The target is the bacterial hydrogenase maturation factor HypA, and the binder is a nanobody.

Target sequence: MHEMGIATEISRIVLEEAERGGGGRVKSISLTIGRWSGVEVETLRFAMEVVAEDTSLAGAELKIEVVEPTFKCAECGKEFIAESRLTPCPECESMAGDMVAGDELAIKEIEVED
Starting nanobody, numbered sequentially along the chain: QVQLQESGGGLEQAGDSLRLSCAASGLTFSDDVMGWFRQAPGKEREFVAYINIRFGLKYYTNSVKGRFTISRDNAKNTVYLQMNSLKPEDTAVYYCARATPGRPLREGSDDLYWGQGTQVTVSS

Co-folded model of the target and the binder:
Amino acid sequence: MHEMGIATEISRIVLEEAERGGGGRVKSISLTIGRWSGVEVETLRFAMEVVAEDTSLAGAELKIEVVEPTFKCAECGKEFIAESRLTPCPECESMAGDMVAGDELAIKEIEVED
Amino acid sequence: QVQLQESGGGLEQAGDSLRLSCAASGLTFSDDVMGWFRQAPGKEREFVAYINIRFGLKYYTNSVKGRFTISRDNAKNTVYLQMNSLKPEDTAVYYCARATPGRPLREGSDDLYWGQGTQVTVSS
């Protein structure tokens, strides 16, 4: 259900952009998805397939970039990838990191055929 | 009655940053689609950025990708547009917009609520 709702919204935006660009066929859709976005990538791929079946999006390539959780240390400024909020900064061991990437859910690019 | 109020506009230098806010009043809504449009002098109003409030899905027009970030504070019913690396071409009146649930965030739709606009001016 969560991924189906997301797929529906992606499809609406993509179809609107294709119409704005003259109504050409959508060749590919590129997404940026953070590992901590709460979105299951393979479930989303399936949901996109279902939503696209009866639309001009059928057959469009779905490109997904997965972004790892990335933190920036508040004490020393080191950026590092971590699997847990409890991971200390590898440079200074501070626990004061703020997440700067890893929860994304965005349409990065829409490619339309001429 | 839904009201949208933009704030944070101003005069900036190229390369500077500015953050716009859009406070919504009159309803709290987890399914809203909100976004930003802008209108430069002598031009039609154009789409800038989109956020789906429930899912956090974001989308940007090409000219602002990598420079602008849309975000939301659900507790304050407020949407933000962080504008980094400003260019003179970003000079415009910026409008916040909200779509009726299930409706597109589309210029010319009857189903949109608009703010009054906030001026952003970027000098060389």

All structures and binding effects described here were computed, not measured, and should be read as predictions rather than experimental findings.

The first design carried L57R/L105G and underperformed the starting nanobody in silico by a wide margin. Leu57, in CDR2, had rested against the target's helix residues Glu9 and Ile10 and its strand residues Leu105 and Ala106. The binder's own Leu105, in CDR3, had only grazed the target's Glu16. Neither replacement could be placed with confidence. A charged Arg probably suits the largely greasy surroundings of position 57 poorly, though the pair does not separate the two effects.

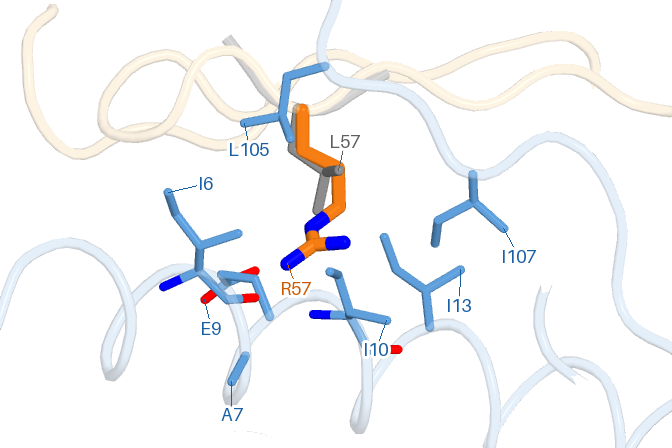
L57R, with the old side chain in gray, the new one in orange and the target's residues in blue, including Ile10, Ile13, Leu105 and Ile107; the variant is laid onto the earlier design's pose. Dashes in these pictures mark polar contacts in a single prediction; the description keeps to bonds found in a majority of the models.

Y50I/Y59I, both in CDR2, was also computed to be strongly unfavorable against the starting nanobody. Tyr50 had hydrogen-bonded to the target's Glu9 and lain against Ile13; Tyr59 had hydrogen-bonded to Glu17 and covered Ile13, Ile107 and Ile110. The model gave no reliable position for either Ile. A likely reason is that Ile side chains cannot replace the hydrogen bonds to the two acids.

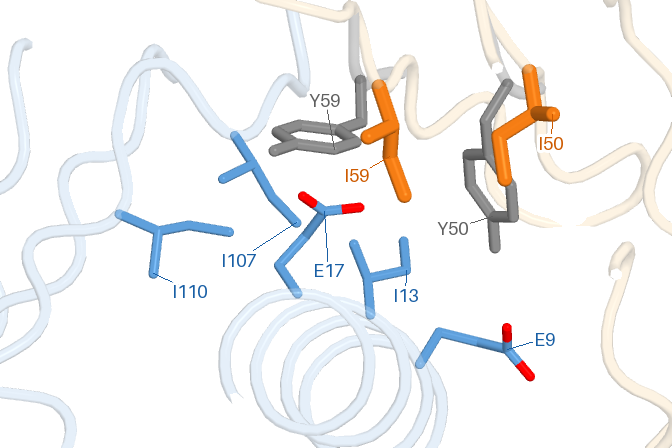
Y50I and Y59I beside the target's Glu9, Ile13, Glu17, Ile107 and Ile110, laid onto the earlier design's pose.

The next design paired R54Q in CDR2 with L105Y in CDR3, and its predicted loss was again large. Arg54 had no lasting contact with the target, and the binder's Leu105 met only the edge of Glu16. With neither new side chain confidently placed, the contacts do not explain the size of the drop.

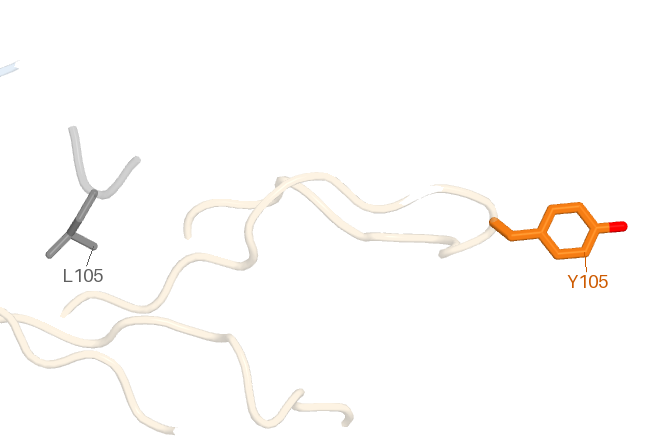
L105Y, laid onto the earlier design's pose, with no target residue close enough to be drawn.

For L57R/R103H the predicted effect was strongly negative. Arg57 replaced the same Leu57 contacts as before, and again its placement was uncertain. Arg103, in CDR3, had used its backbone, not its side chain, to hydrogen-bond to the target's Arg12; His103 was not reliably placed either. The poor match between a charged side chain and a mostly nonpolar site remains a plausible reason, but not an isolated one.

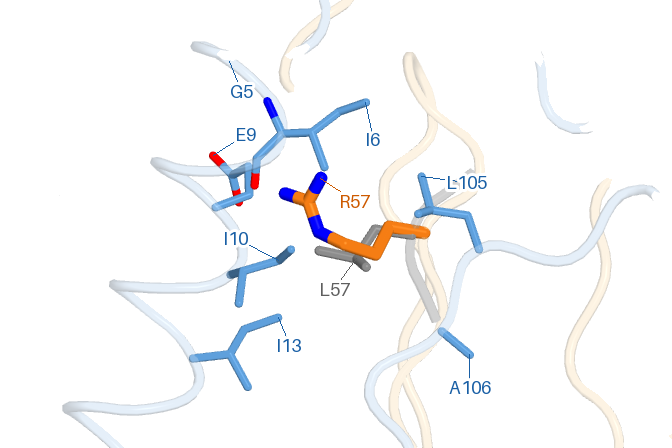
L57R near the target's Ile6, Glu9, Ile10, Leu105 and Ala106, laid onto the earlier design's pose.

Y50N/P104D fell far below the current lead, still the starting nanobody. Tyr50 gave up its place beside the target's Glu9 and Ile13 to an Asn that could not be positioned confidently. Pro104, in CDR3, had only brushed Arg12 and Glu16, and Asp104 was equally uncertain. Asn is polar but much smaller than Tyr and has no ring, so it may cover Ile13 less well.

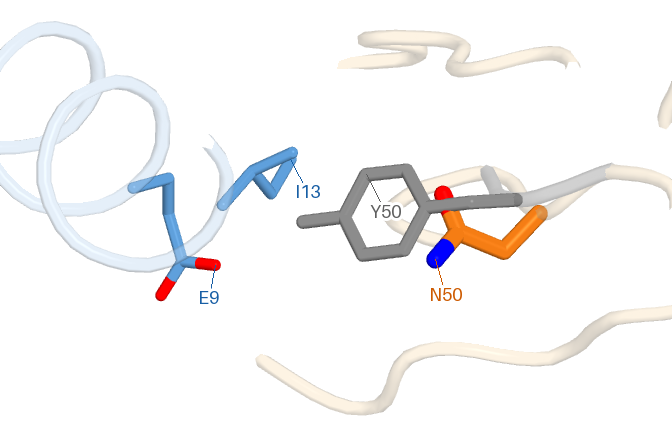
Y50N beside the target's Glu9 and Ile13, laid onto the earlier design's pose.

K58T in CDR2 was then joined with P104R in CDR3, a combination computed to be highly unfavorable. Lys58 had held the target's Leu105 and Ile107 through backbone-to-backbone hydrogen bonds, which do not depend directly on its side chain. Pro104 had made only slight contact with Arg12 and Glu16. Neither new residue was placed reliably, so the cause stays open.

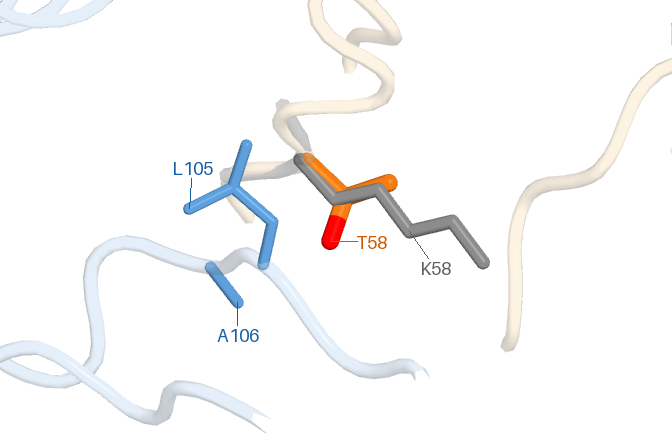
K58T near the target's Leu105 and Ala106, laid onto the earlier design's pose.

K58T returned with a different partner, T100G in CDR3, and this design outperformed the starting nanobody in silico. Thr58 kept both backbone hydrogen bonds, to the target's Leu105 and Ile107. Position 100 had no steady contact before or after. Elsewhere, the binder's Asn52 gained a hydrogen bond to Glu9, which may contribute to the predicted gain. Credit cannot be divided between the mutations, and both were carried forward in the new current lead.

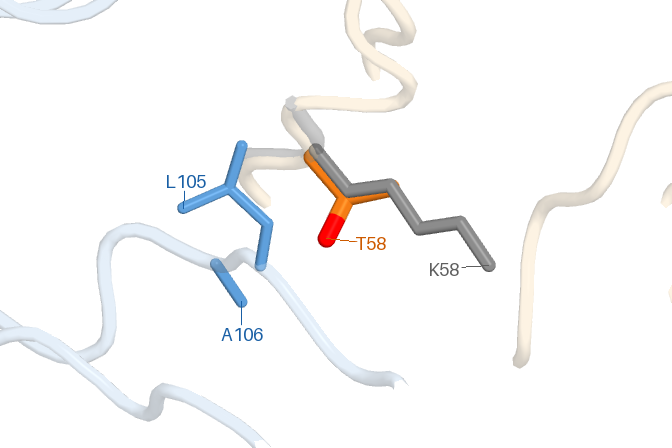
K58T near the target's Leu105 and Ala106.

Added to that lead, P104R/L105V brought a large predicted loss. In CDR3, Pro104 had just reached Glu16, while the binder's Leu105 had no steady contact. An Arg near an acidic residue might look promising on charge alone, but the model could not place it confidently, nor Val105. The contacts offer no clear explanation.

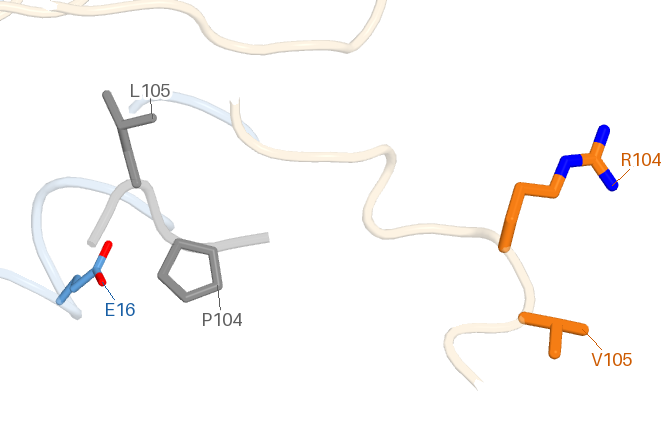
P104R and L105V near the target's Glu16, laid onto the earlier design's pose.

F55Y/P104R underperformed the lead by a wide margin, although its contacts looked richer. Tyr55, in CDR2, kept Phe55's contacts with His2, Gly5 and Ile6 and added Glu9. Arg104 lay against Glu16 and formed a salt bridge with Glu19. Leu57 also gained contact with Ile13, while Asn52 lost its packing against Glu9. That small loss hardly accounts for the result, which the contacts leave unexplained.

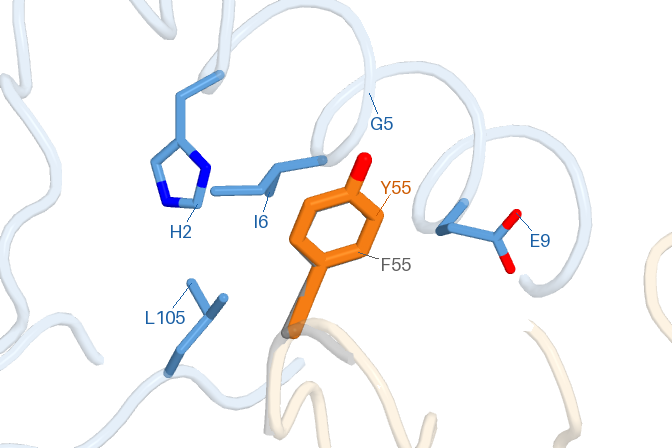
F55Y among the target's His2, Gly5, Ile6, Glu9 and Leu105.

Two CDR3 mutations, R106E/G108P, were computed to be unfavorable, though less severely than the preceding pair. In the lead, Arg106 sat near the target's Arg20, a like charge. Glu106 instead sat near Glu16 and Glu17, exchanging one probable repulsion for another, now with two acids. Position 108 made no steady contact in either form, and its share is unknown.

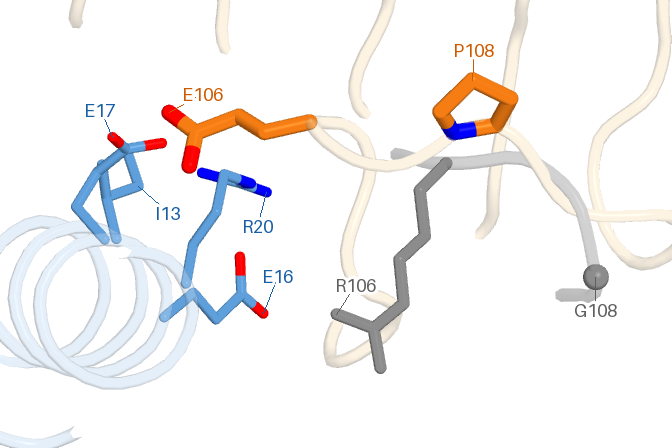
R106E and G108P near the target's Ile13, Glu16, Glu17 and Arg20, with the old binder laid onto the new pose.

Y50R/F55Y, both in CDR2, gave a predicted gain over the lead. Arg50 kept contact with Ile13 and exchanged Tyr50's hydrogen bond to Glu9 for a salt bridge with Glu16. Tyr55 retained His2, Gly5 and Ile6 and again reached Glu9. Leu57 gained Ile13 but lost Ile107. The positive charge of Arg50 plausibly suits this acidic stretch of helix, but the two mutations were not separated. Both joined K58T and T100G in the current lead.

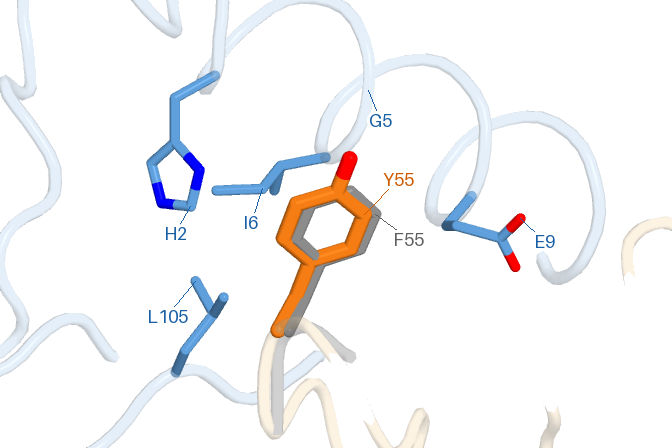
F55Y among the target's His2, Gly5, Ile6, Glu9 and Leu105.

With Y55W/G56P, the predicted effect was negative. Trp55 still met Gly5 and Ile6 but lost His2 and Glu9, perhaps because its larger ring system fits this patch less well. Position 56 only skimmed the target's Leu105 both before and after. Arg50 picked up a salt bridge with Glu9, yet the design still ranked below the lead.

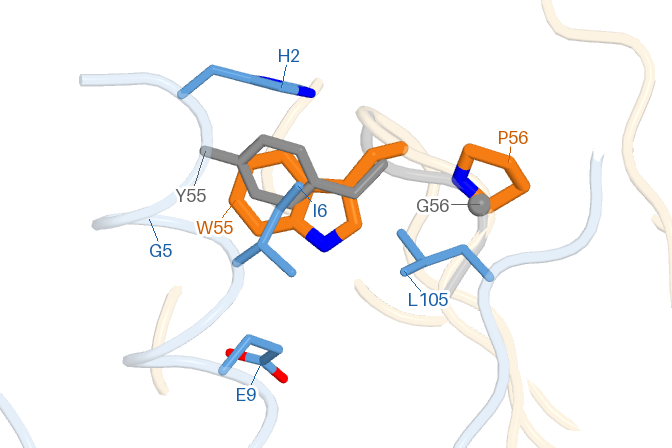
Y55W and G56P near the target's His2, Gly5, Ile6, Glu9 and Leu105.

Y55A/L57I lost heavily in silico. Tyr55 had covered His2, Gly5, Ile6 and Glu9, while Leu57 had covered Glu9, Ile10, Ile13, Leu105 and Ala106. Neither substitute had a dependable position. Ala is too small to replace the broad aromatic surface of Tyr, which may explain part of the loss; the share due to Ile57 is unresolved.

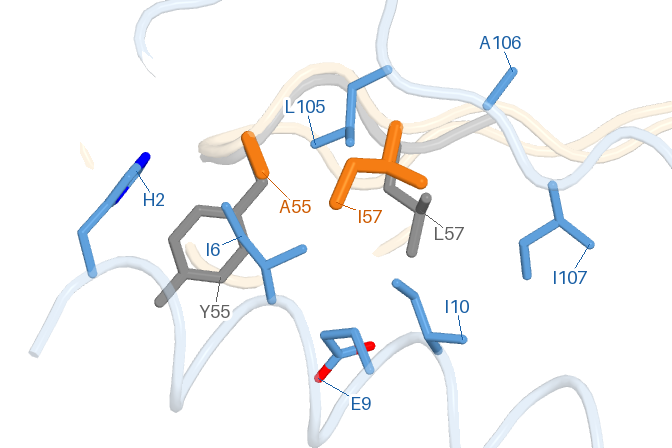
Y55A and L57I near the target's His2, Ile6, Ile10, Leu105 and Ala106, laid onto the earlier design's pose.

Y59S in CDR2 and G102R in CDR3 together were far worse than the lead by prediction. Tyr59 had touched Ile13, Glu17, Ile107 and Ile110 and hydrogen-bonded to Glu17; Gly102 had merely skirted Arg12. Both new residues were placed without confidence. Ser is polar but small, so it probably cannot cover the same nonpolar surface.

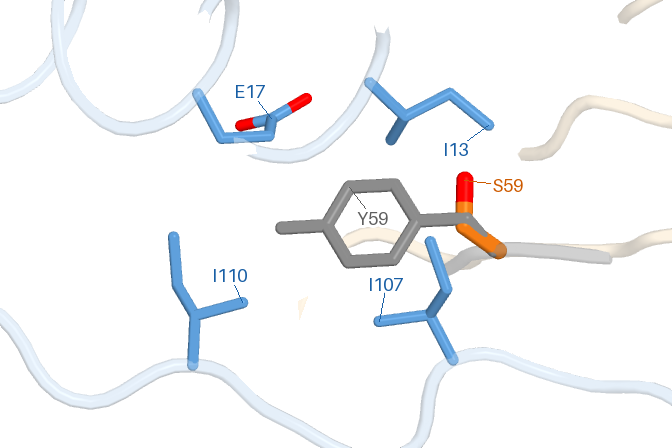
Y59S near the target's Ile13, Glu17, Ile107 and Ile110.

R50M/Y59I underperformed the lead, and the nanobody adopted a different predicted pose. Met50 moved onto the target's Arg20, and Ile59 contacted Glu17, Ile110 and Val112. Uncharged Met cannot replace Arg50's salt bridge with Glu16, a likely part of the loss, although the changed pose blurs any residue-by-residue comparison.

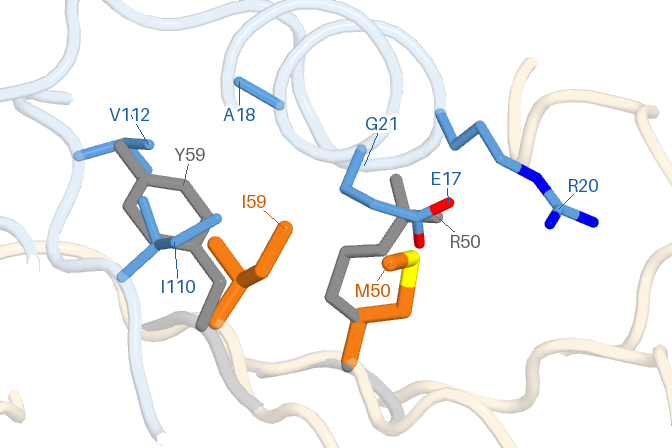
R50M and Y59I near the target's Glu17, Arg20, Ile110 and Val112, with the old binder laid onto the new pose.

R50Y/T58K restored the starting residues at both positions, and the result was a predicted loss. Tyr50 recovered its hydrogen bond to Glu9 and kept Ile13, but the salt bridge with Glu16 disappeared. Lys58 preserved the backbone hydrogen bonds to Leu105 and Ile107. Losing the charge pairing at position 50 is a reasonable explanation, though Lys58 may also matter.

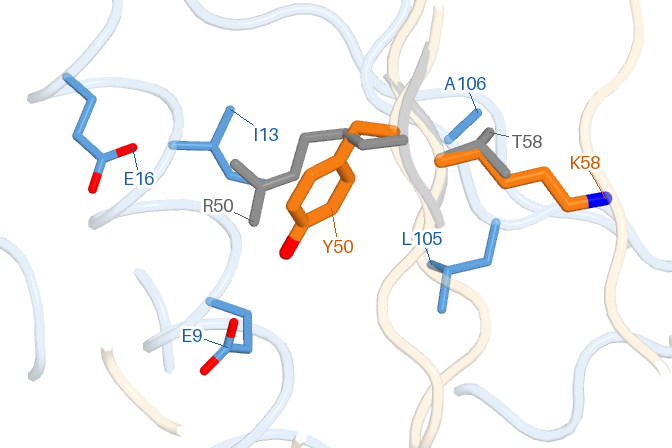
R50Y and T58K near the target's Glu9, Ile13, Glu16, Leu105 and Ala106.

Y55F/L57I was computed to be highly unfavorable. The pose shifted, neither residue kept a steady contact, and Tyr59 lost both its packing on Ile13 and its hydrogen bond to Glu17. Phe55 had held the His2, Gly5 and Ile6 patch in the starting nanobody, so L57I may be the more disruptive change, but this pair cannot settle the point.

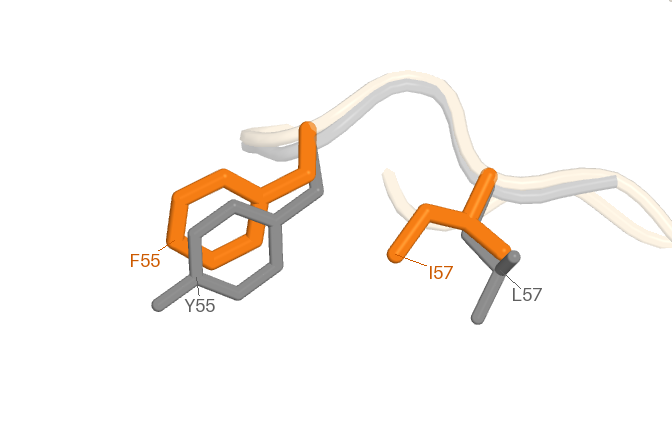
Y55F and L57I, with the old binder laid onto the new pose and no target residue close enough to be drawn.

L57I/Y59M also fell far short of the lead, in a different predicted pose. Ile57 met Ile107, Glu109 and Ile110, while Met59 met Ile110 and Val112. Met59 cannot supply the hydrogen bond that Tyr59's hydroxyl gave to Glu17, one probable cost among several changes.

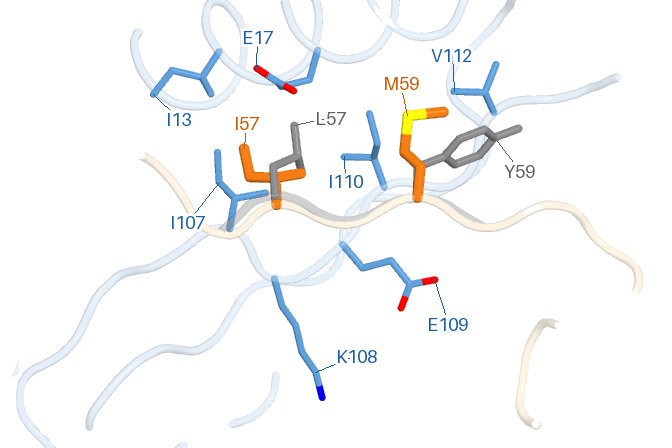
L57I and Y59M near the target's Ile13, Glu17, Ile107, Ile110 and Val112, with the old binder laid onto the new pose.

R50K/G102R produced a large predicted loss. Lys50 kept the positive charge of Arg50 but had no reliable placement, so the salt bridge with Glu16 could not be counted on. Arg102 replaced a Gly that had only skimmed Arg12; a like charge there may be unfavorable. Which mutation did more harm is unknown.

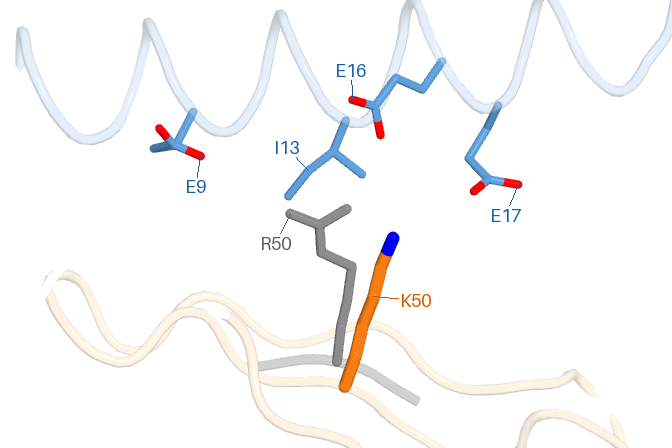
R50K near the target's Glu9, Ile13, Glu16 and Glu17.

The best design overall therefore carried Y50R/F55Y/K58T/T100G, and it outperformed the starting nanobody by a large margin in silico.

Final sequence: QVQLQESGGGLEQAGDSLRLSCAASGLTFSDDVMGWFRQAPGKEREFVARINIRYGLTYYTNSVKGRFTISRDNAKNTVYLQMNSLKPEDTAVYYCARAGPGRPLREGSDDLYWGQGTQVTVSS

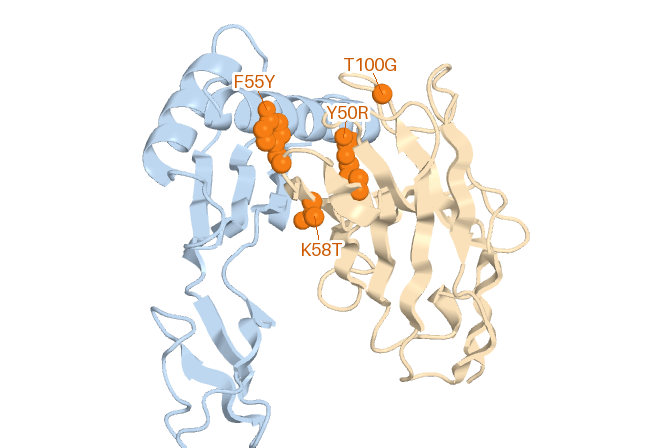
The whole final complex, with the target in pale blue, the binder in pale orange and the side chains that differ from the start as orange spheres.

The predictions favor a binder that meets this face of HypA mainly through CDR2. Position 50 did best with Arg, which can lie against Ile13 and pair with Glu16; Tyr was workable but ranked lower, and Ile, Asn, Met and Lys all appeared in losing pairs. Position 55 calls for a flat aromatic: Phe served in the earlier leads and Tyr in the final one, whereas Trp and Ala came with losses. Position 57 favors Leu among nonpolar neighbors, since every design with Arg or Ile there lost heavily. Position 59 favors Tyr, which combines nonpolar contact with a hydrogen bond to Glu17; Ile, Ser and Met never matched it.

Position 58 contributes through its backbone, and Thr is compatible with that role. Lys65, in the framework, hydrogen-bonds through its side chain to the backbone of the target's Lys108 and was never varied. In CDR3, the predictions advise caution with charged residues at position 104, with Arg at 102 and with Glu at 106. Because mutations were always tested in pairs, these preferences are better supported where several different pairs agree, as at positions 57 and 59, than where only one design speaks.